# Mutations in a Minibinder Against a DUF1285 Domain-Containing Protein

The target is a DUF1285 domain-containing protein from Psychrobacter.

Target sequence: MDLVIKSNGEWWHEGEKVTRESLVSLFASILWKEDHDGIAEYFLKTPVQKLRIQVEDAPLFINDVGIIKEDDESWLEFMTTTGDVVRLDNEHPITLQAYNPTLTHNVNVRADNKQEQTSEVSVRPYMTVRNGLTALIARHTFYHLTEIGELTECNGETILTLQSGAESYQISMPAD

Starting minibinder sequence: QREEIEFFRRRAKEAAEEFERRNSGASSELKRMVRRFLRVLLSFDDDDSEDLLYILYRLFLAFVSLQ

Computed backbone of the complex, before any changes:
């Protein structure tokens, strides 16, 4: 079926944006991911069939984060554009992963395309949400994380340390 | 276009009622999903895409048919 999840979390059907949020949230609730020879394939799954869809980057998109205080602990809670609320914990890690710009509709081919570093500098933050589905974290949300957390420099790396619940989590970013 | 949306609304409502009568033993998860699909179907109006309504309806039937 001609249904595409864009890199920014928008859902498009036959080249037109799906604007009804309740429909998009419903479709997202039946997302199914399969790994075939290291290649992720995505579907809308029902009891009787799987309908294949296209995903540009991640199937989910996080555009908000907040701090939730329960008893004596503070939790980082993330919200997807499609209704998921996910706490940062050991089951929902945040990772930085290389993004291949040749797979997007807006390839980062510039006048300064002097080397392959464009694809390496396209490192993007993802969070594991549910059932193998990941979410791309919006740039403004990740920037907000750098304000919430603590940035330190260690051996040429920038380390973002985030407190969530009883644990701390570190995200190592190459310093330049 | 209104006639088609009202047709799908009526058919979806009838199918959901039949599902509830014939499948009282269905899991809570399935019943909740059927109700959620129905709610979204019933919210469609004249400004919505008929193609998306048709897709939603087909997915809905996949949940109610138990085939």
């Amino acid at each position: 079926m001609d249904l595409v999840i864009k890199s920014n979390g928008e859902w498009w059907h036959e080249g037109e944006k799906v604007t009804r949020e309740s429909l998009v949230s419903l479709f997202a609730s039946i997302l199914w991911k399969e790994d075939h020879d290291g290649i992720a394939e995505y579907f809308l799954k029902t009891p009787v069939q799987k309908l294949r869809i296209q995903v540009e980057d991640a199937p989910l998109f996080i555009n908000d984060v907040g701090i939730i205080k329960e008893d004596d602990e503070s939790w980082l809670e993330f919200m997807t554009t499609t209704g998921d609320v996910v706490r940062l914990d050991n089951e929902h890690p945040i990772t930085l992963q290389a993004y291949n710009p040749t797979l997007t509709h807006n390839v980062n081919v510039r006048a300064d395309n002097k080397q392959e570093q464009t694809s390496e500098v396209s490192v993007r933050p993802y969070m594991t949400v549910r059932n193998g589905l990941t979410a791309l974290i919006a740039r403004h949300t990740f920037y907000h994380l750098t304000e919430i957390g603590e940035l330190t420099e260690c051996n040429g790396e920038t380390i973002l340390t985030l407190q969530s619940g009883a644990e701390s989590y570190q995200i190592s970013m190459p310093a330049d | 276009q209104r006639e088609e949306i009202e047709f799908f609304r009526r058919r979806a409502k009838e199918a959901a009622e039949e599902f509830e009568r014939r499948n009282s033993g269905a899991s809570s998860e399935l019943k909740r999903m059927v109700r959620r699909f129905l709610r979204v179907l019933l919210s469609f109006d004249d400004d919505d895409s008929e193609d998306l309504l048709y897709i939603l309806y087909r997915l809905f039937l996949a949940f109610v048919s138990l085939q």

The structures and effects described here were computed, not measured, and may not reflect real binding.

## Asp48 to Leu and Leu56 to Gly

This variant changed a loop residue and a helix 3 residue of the starting design, which served as the first reference. The pair is predicted to be severely damaging, so the reference stayed as it was. In the reference, binder Asp48 formed a salt bridge with target Arg20, and binder Leu56 sat against target Leu23. The model could not place the variant reliably, so neither contact could be confirmed. Leucine cannot pair with arginine's charge and glycine has no side chain to offer Leu23, which may explain the loss, but the two effects cannot be separated.

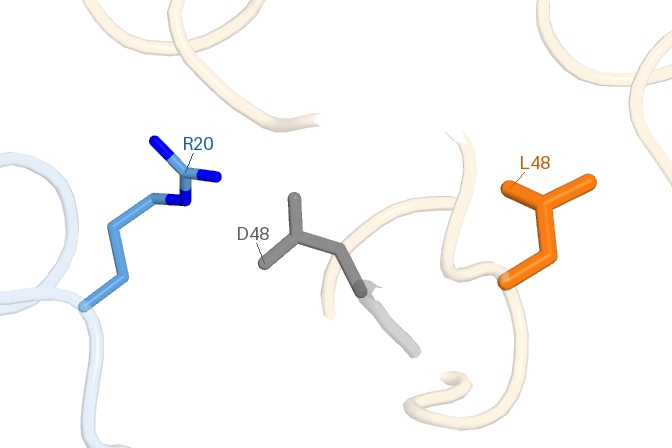
Asp48 to Leu, with the variant laid onto the earlier design's pose: old side chain gray, new one orange, target Arg20 blue. Throughout, dashed lines are the polar contacts of just the one model drawn; only those that persist from model to model count as bonds in the text.

## Ile55 to Asp

Replacing this helix 3 isoleucine is predicted to be advantageous, and the variant became the new reference. Binder Ile55 had rested against target Met1 and His13. Asp55 kept the Met1 contact and formed a hydrogen bond to His13, although it also lay near the like charge of target Glu14. The likely benefit is polarity: aspartate can hydrogen-bond to His13, whereas isoleucine's side chain cannot. Nearby, binder Leu59 gained contact with Met1 and Leu52 with Phe27, while Phe44 lost its contact with Arg20.

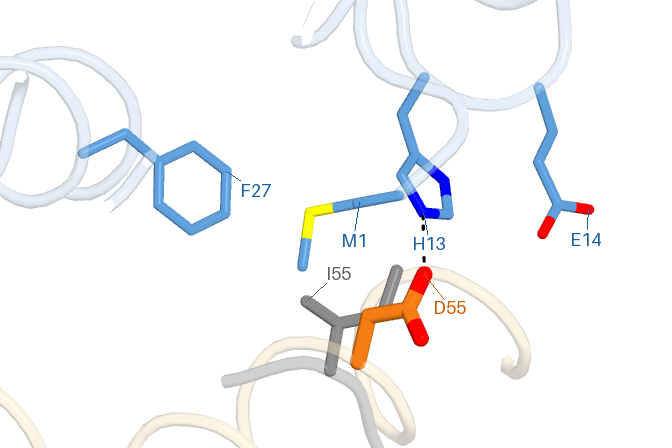
Ile55 to Asp, shown with target Met1, His13, Glu14 and Phe27.

## Leu59 to Met and Phe63 to Leu

Together, these two helix 3 mutations are expected to help, and both were carried into the new reference. Leu59 had touched target Met1, Phe27, Ile30 and Leu51. Met59 kept all of these except Ile30 and added Leu44. Phe63 had lain against Thr46 and Pro47, while Leu63 made only light contact there and with Val48. Binder Met33 now reached Thr46 and Pro47, and Phe44 regained Arg20. Methionine's long, nonpolar side chain plausibly suits the greasy surface around position 59, but the pair was never split, so neither mutation can claim the gain.

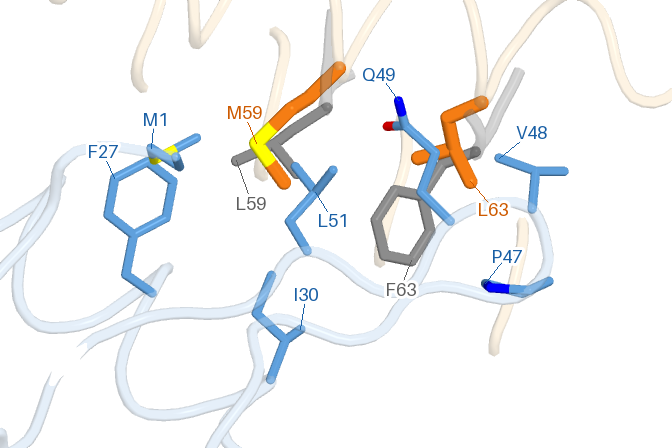
Leu59 to Met and Phe63 to Leu, shown with target Met1, Phe27, Ile30, Pro47, Val48, Gln49 and Leu51.

## Ser43 to Thr and Leu52 to Gln

Predicted binding was essentially unchanged, so this variant was not adopted. On helix 2, Thr43 kept both hydrogen bonds that Ser43 had made to target Arg20, one from its backbone and one from its side chain, and added side-chain contact with the same arginine. On helix 3, Gln52 kept Leu52's contacts with His13 and Val18 but lost Leu23. Elsewhere, binder Ser49 gained a hydrogen bond to Glu16, and Leu56 lost Phe27. These gains and losses may have offset one another.

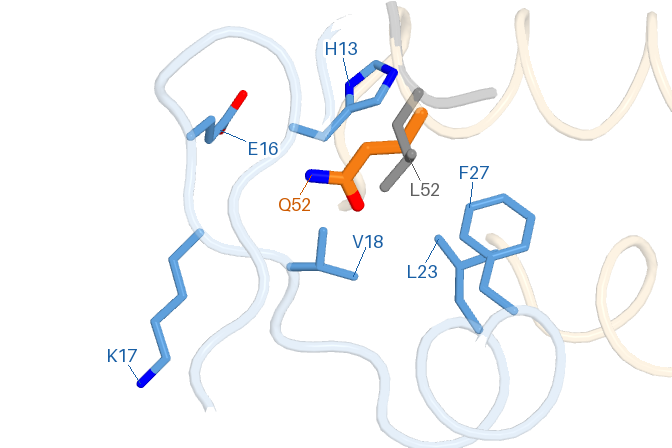
Leu52 to Gln, shown with target His13, Glu16, Lys17, Val18, Leu23 and Phe27.

## Phe37 to Trp and Phe44 to Lys

Predicted binding was weaker, and the reference was kept. On helix 2, Trp37 held Phe37's contact with target Leu26 and added Ile30. In the loop, Phe44 had covered Arg20 and Leu23, but Lys44 had no steady contact with the target. The salt bridge between binder Asp45 and Arg20 also disappeared. A second positive charge near Arg20 probably fits poorly, though the larger Trp37 may have contributed to the loss.

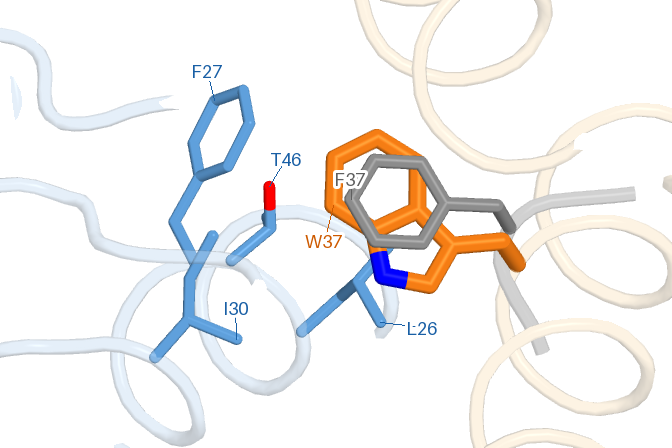
Phe37 to Trp, shown with target Leu26, Phe27, Ile30 and Thr46.

## Phe37 to Tyr

Made alone, this helix 2 mutation is expected to hurt, and it was not carried forward. Tyr37 still touched target Leu26, as Phe37 had. The changes lay elsewhere: binder Met33 lost Thr46, and Met59 lost Leu44. Tyrosine differs from phenylalanine by one polar hydroxyl, which may be unwelcome beside nonpolar Leu26.

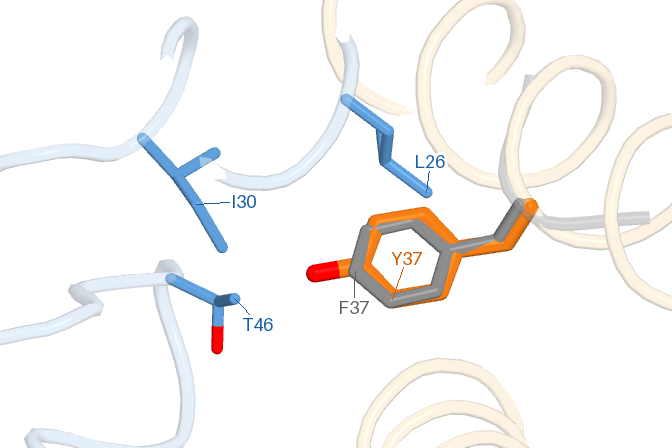
Phe37 to Tyr, shown with target Leu26, Ile30 and Thr46.

## Phe37 to Val

Valine at the same position is also predicted to be damaging, leaving the reference in place. Val37 remained in contact with target Leu26, but binder Met59 lost both Met1 and Phe27, and Leu56 lost Phe27. Some contacts were gained, including Leu52 with Phe27 and Leu63 with Thr46. Valine is much smaller than phenylalanine and probably fills less of the space beside Leu26.

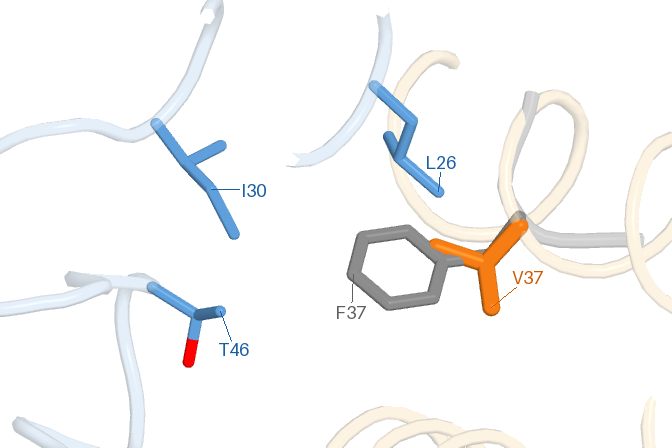
Phe37 to Val, shown with target Leu26, Ile30 and Thr46.

## Asn23 to His and Ala62 to Arg

This pair is predicted to be advantageous, and both mutations entered the new reference. Position 23, in a loop, had no steady target contact before or after. On helix 3, Ala62 had touched target Gln49. Arg62 kept that contact and added a hydrogen bond from its side chain to the backbone of Val48, while binder Met59 gained Gln49. The long, polar arginine offers a likely reason for the improvement, but a contribution from His23 was not ruled out.

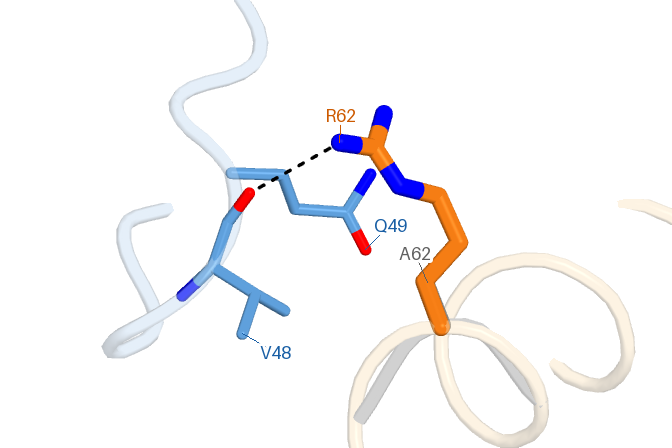
Ala62 to Arg, shown with target Val48 and Gln49.

## Leu52 to Gln and Arg62 to Ala

This variant, which restored alanine at position 62, is predicted to be tolerated with no clear change, and the reference stood. Ala62 kept contact with target Gln49 but lost the hydrogen bond to Val48's backbone. Gln52 again kept His13 and Val18 while giving up Leu23, and binder Ser49 again gained a hydrogen bond to Glu16. That new bond may have compensated for the losses. The result also leaves the value of Arg62 less certain than its contacts suggest.

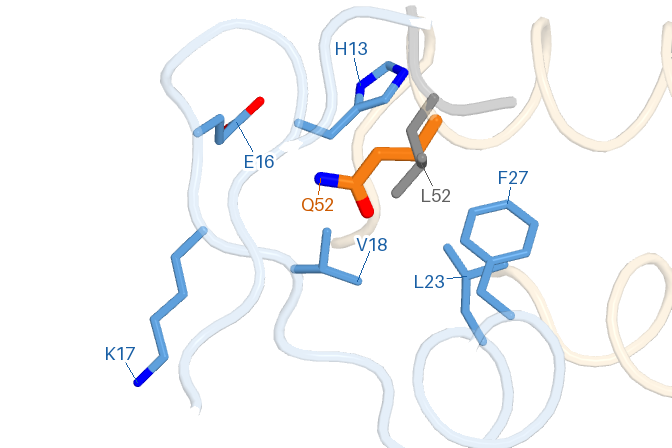
Leu52 to Gln, shown with target His13, Glu16, Lys17, Val18, Leu23 and Phe27.

## Phe44 to Tyr and Leu66 to Phe

Predicted binding was much weaker, and neither mutation was kept. Phe44 had covered target Arg20 and Leu23, whereas Tyr44 made only slight contact with Leu23. The side-chain hydrogen bond from binder Ser43 to Arg20 was lost, as were Met59's contacts with Met1 and Phe27. Phe66 still touched Val48, as Leu66 had. Tyrosine's added polarity may suit the spot beside Leu23 poorly, but the contacts do not fully explain so large a drop.

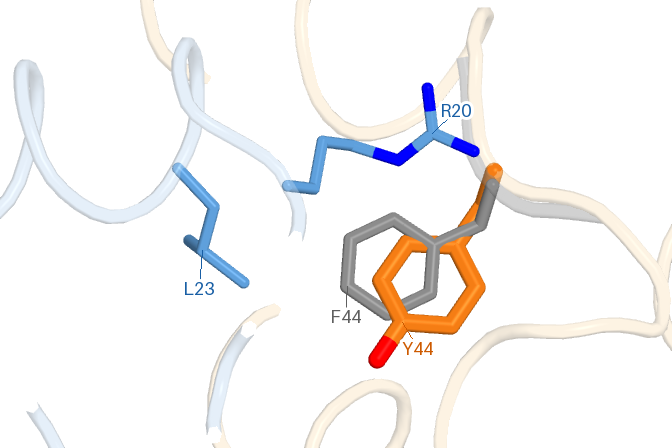
Phe44 to Tyr, shown with target Arg20 and Leu23.

## Phe37 to Leu and Asp45 to Met

The combination is predicted to be highly damaging, so the reference did not change. Leu37 kept Phe37's contact with target Leu26. In the loop, Asp45 had formed a salt bridge with Arg20, but Met45 only grazed it. Binder Arg36 also lost its hydrogen bonds to Ser25. Removing the negative charge that faced Arg20 is a plausible cause, although Leu37 may have added to the harm.

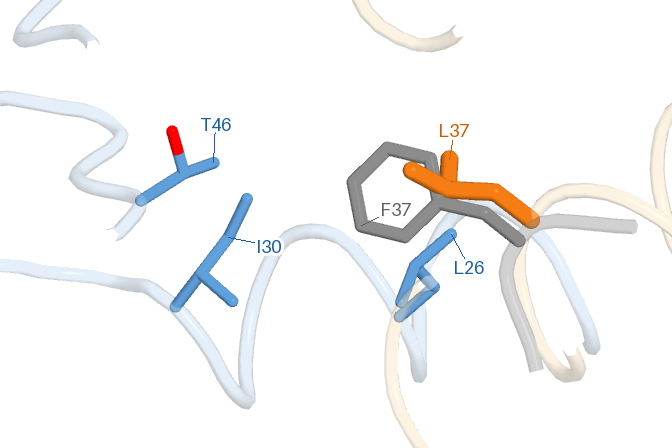
Phe37 to Leu, shown with target Leu26, Ile30 and Thr46.

## Lys13 to Arg and Met33 to Leu

No real difference in binding was predicted, and the reference was retained. Position 13, on helix 1, had no steady target contact with either residue. On helix 2, Met33 had rested against target Thr46 and Pro47, while Leu33 had only light contact with Leu26, Ile30 and Pro47. Both side chains are nonpolar, which may be why the swap was tolerated.

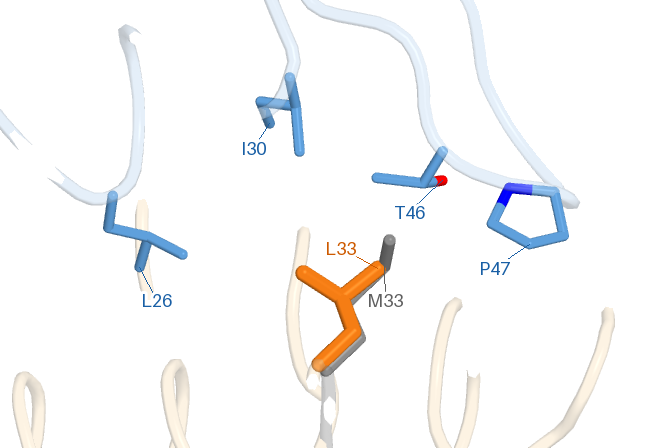
Met33 to Leu, shown with target Leu26, Ile30, Thr46 and Pro47.

## Asp45 to Asn and Asp55 to Lys

This variant is expected to hurt binding badly, and it was set aside. Lys55 kept the hydrogen bond to target His13 and exchanged the like-charge clash with Glu14 for a salt bridge, but it lost Met1. Asn45 lost Asp45's salt bridge with Arg20, and binder Arg36 lost its hydrogen bonds to Ser25. Asparagine is neutral, so the missing charge opposite Arg20 may have outweighed the new pairing at Glu14. The two mutations were not tested apart.

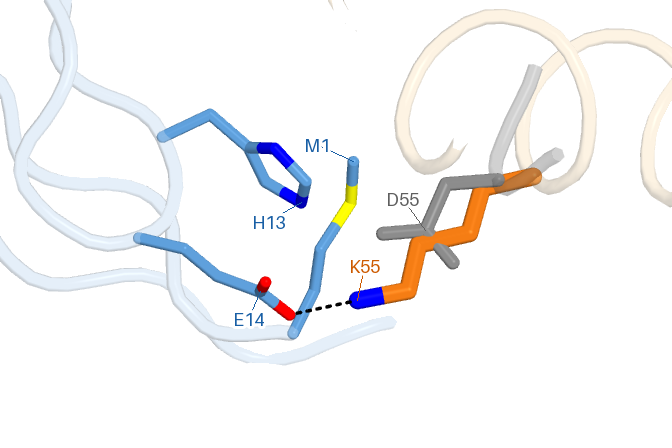
Asp55 to Lys, shown with target Met1, His13 and Glu14.

## Phe37 to Tyr and Arg62 to Leu

Predicted binding fell sharply, and the reference remained in place. Tyr37 again kept contact with target Leu26, and binder Met59 again lost Leu44. Leu62 still touched Gln49 but could not replace Arg62's hydrogen bond to Val48's backbone, since its side chain is nonpolar. Tyr37 was also unfavorable alone, so the share due to Leu62 is unclear.

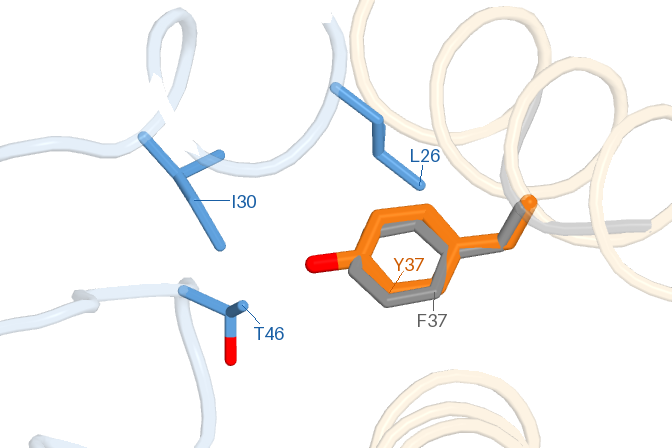
Phe37 to Tyr, shown with target Leu26, Ile30 and Thr46.

## Arg9 to Lys and Phe37 to Met

This variant is predicted to be tolerated, with binding about level, and was not adopted. Position 9, on helix 1, had no steady target contact before or after. Met37 kept Phe37's contact with target Leu26. Methionine is nonpolar and fairly long, which may let it stand in for phenylalanine here.

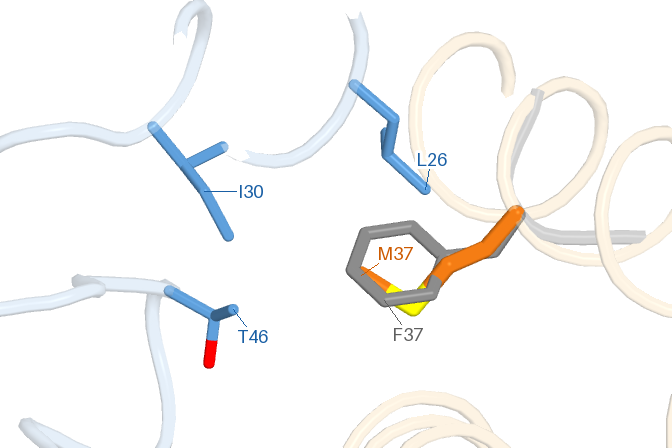
Phe37 to Met, shown with target Leu26, Ile30 and Thr46.

## Phe37 to Arg and Ser43 to Asp

The pair is predicted to be severely damaging, and the reference was unchanged. Phe37 had touched target Leu26, and Ser43 had made backbone and side-chain hydrogen bonds to Arg20. The model gave no dependable placement for the variant, so its contacts cannot be read. A charged arginine probably suits the nonpolar surface at Leu26 poorly, but the effect of Asp43 cannot be isolated.

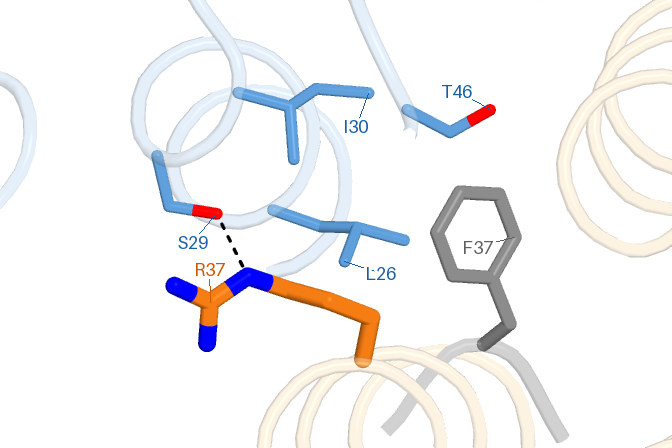
Phe37 to Arg, shown with target Leu26, Ser29, Ile30 and Thr46.

## The final design

The best design was the reference established by Asn23 to His and Ala62 to Arg. It also carried Ile55 to Asp, Leu59 to Met and Phe63 to Leu. Its predicted binding is far stronger than that of the starting design.

Final minibinder sequence: QREEIEFFRRRAKEAAEEFERRHSGASSELKRMVRRFLRVLLSFDDDDSEDLLYDLYRMFLRLVSLQ

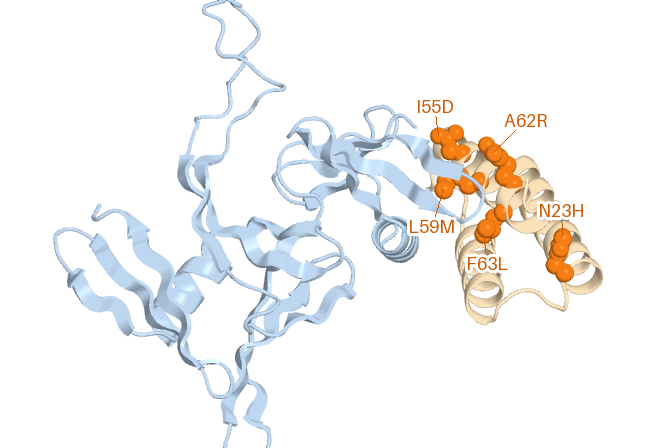
The whole final complex, with the target in pale blue, the binder in pale orange and the side chains that differ from the start as orange spheres.

## What this target wants from a binder

The predictions favor a nonpolar core flanked by well-placed polar groups. Binder Val40, Leu52, Leu56 and Met59 cover target residues including Leu23, Phe27 and Leu51. Position 37, against Leu26, favors a sizeable nonpolar side chain: phenylalanine served well and methionine looked tolerable, while tyrosine and valine were each unfavorable alone. Position 33 appears to accept methionine or leucine. Glutamine at 52 was tolerated twice, though always alongside another mutation.

Around target Arg20, the predictions favor keeping Asp45 and Asp48 for their negative charge, Ser43 for its hydrogen bonds and Phe44 for its nonpolar cover. Every variant that altered Asp45, Asp48 or Phe44 scored worse, but each carried a second mutation. Threonine at 43 looked acceptable.

At the edges, Asp55 is the clearest single improvement, pairing a hydrogen bond to His13 with contact at Met1. Arg62 can reach the backbone of Val48, but its benefit remains uncertain because alanine, tested with Gln52, came out about level. Arg36, never mutated, contributes hydrogen bonds to Ser25 and Ser29.

The predictions advise against removing negative charge opposite Arg20, placing positive charge beside it, or putting polar, charged or undersized side chains against Leu26.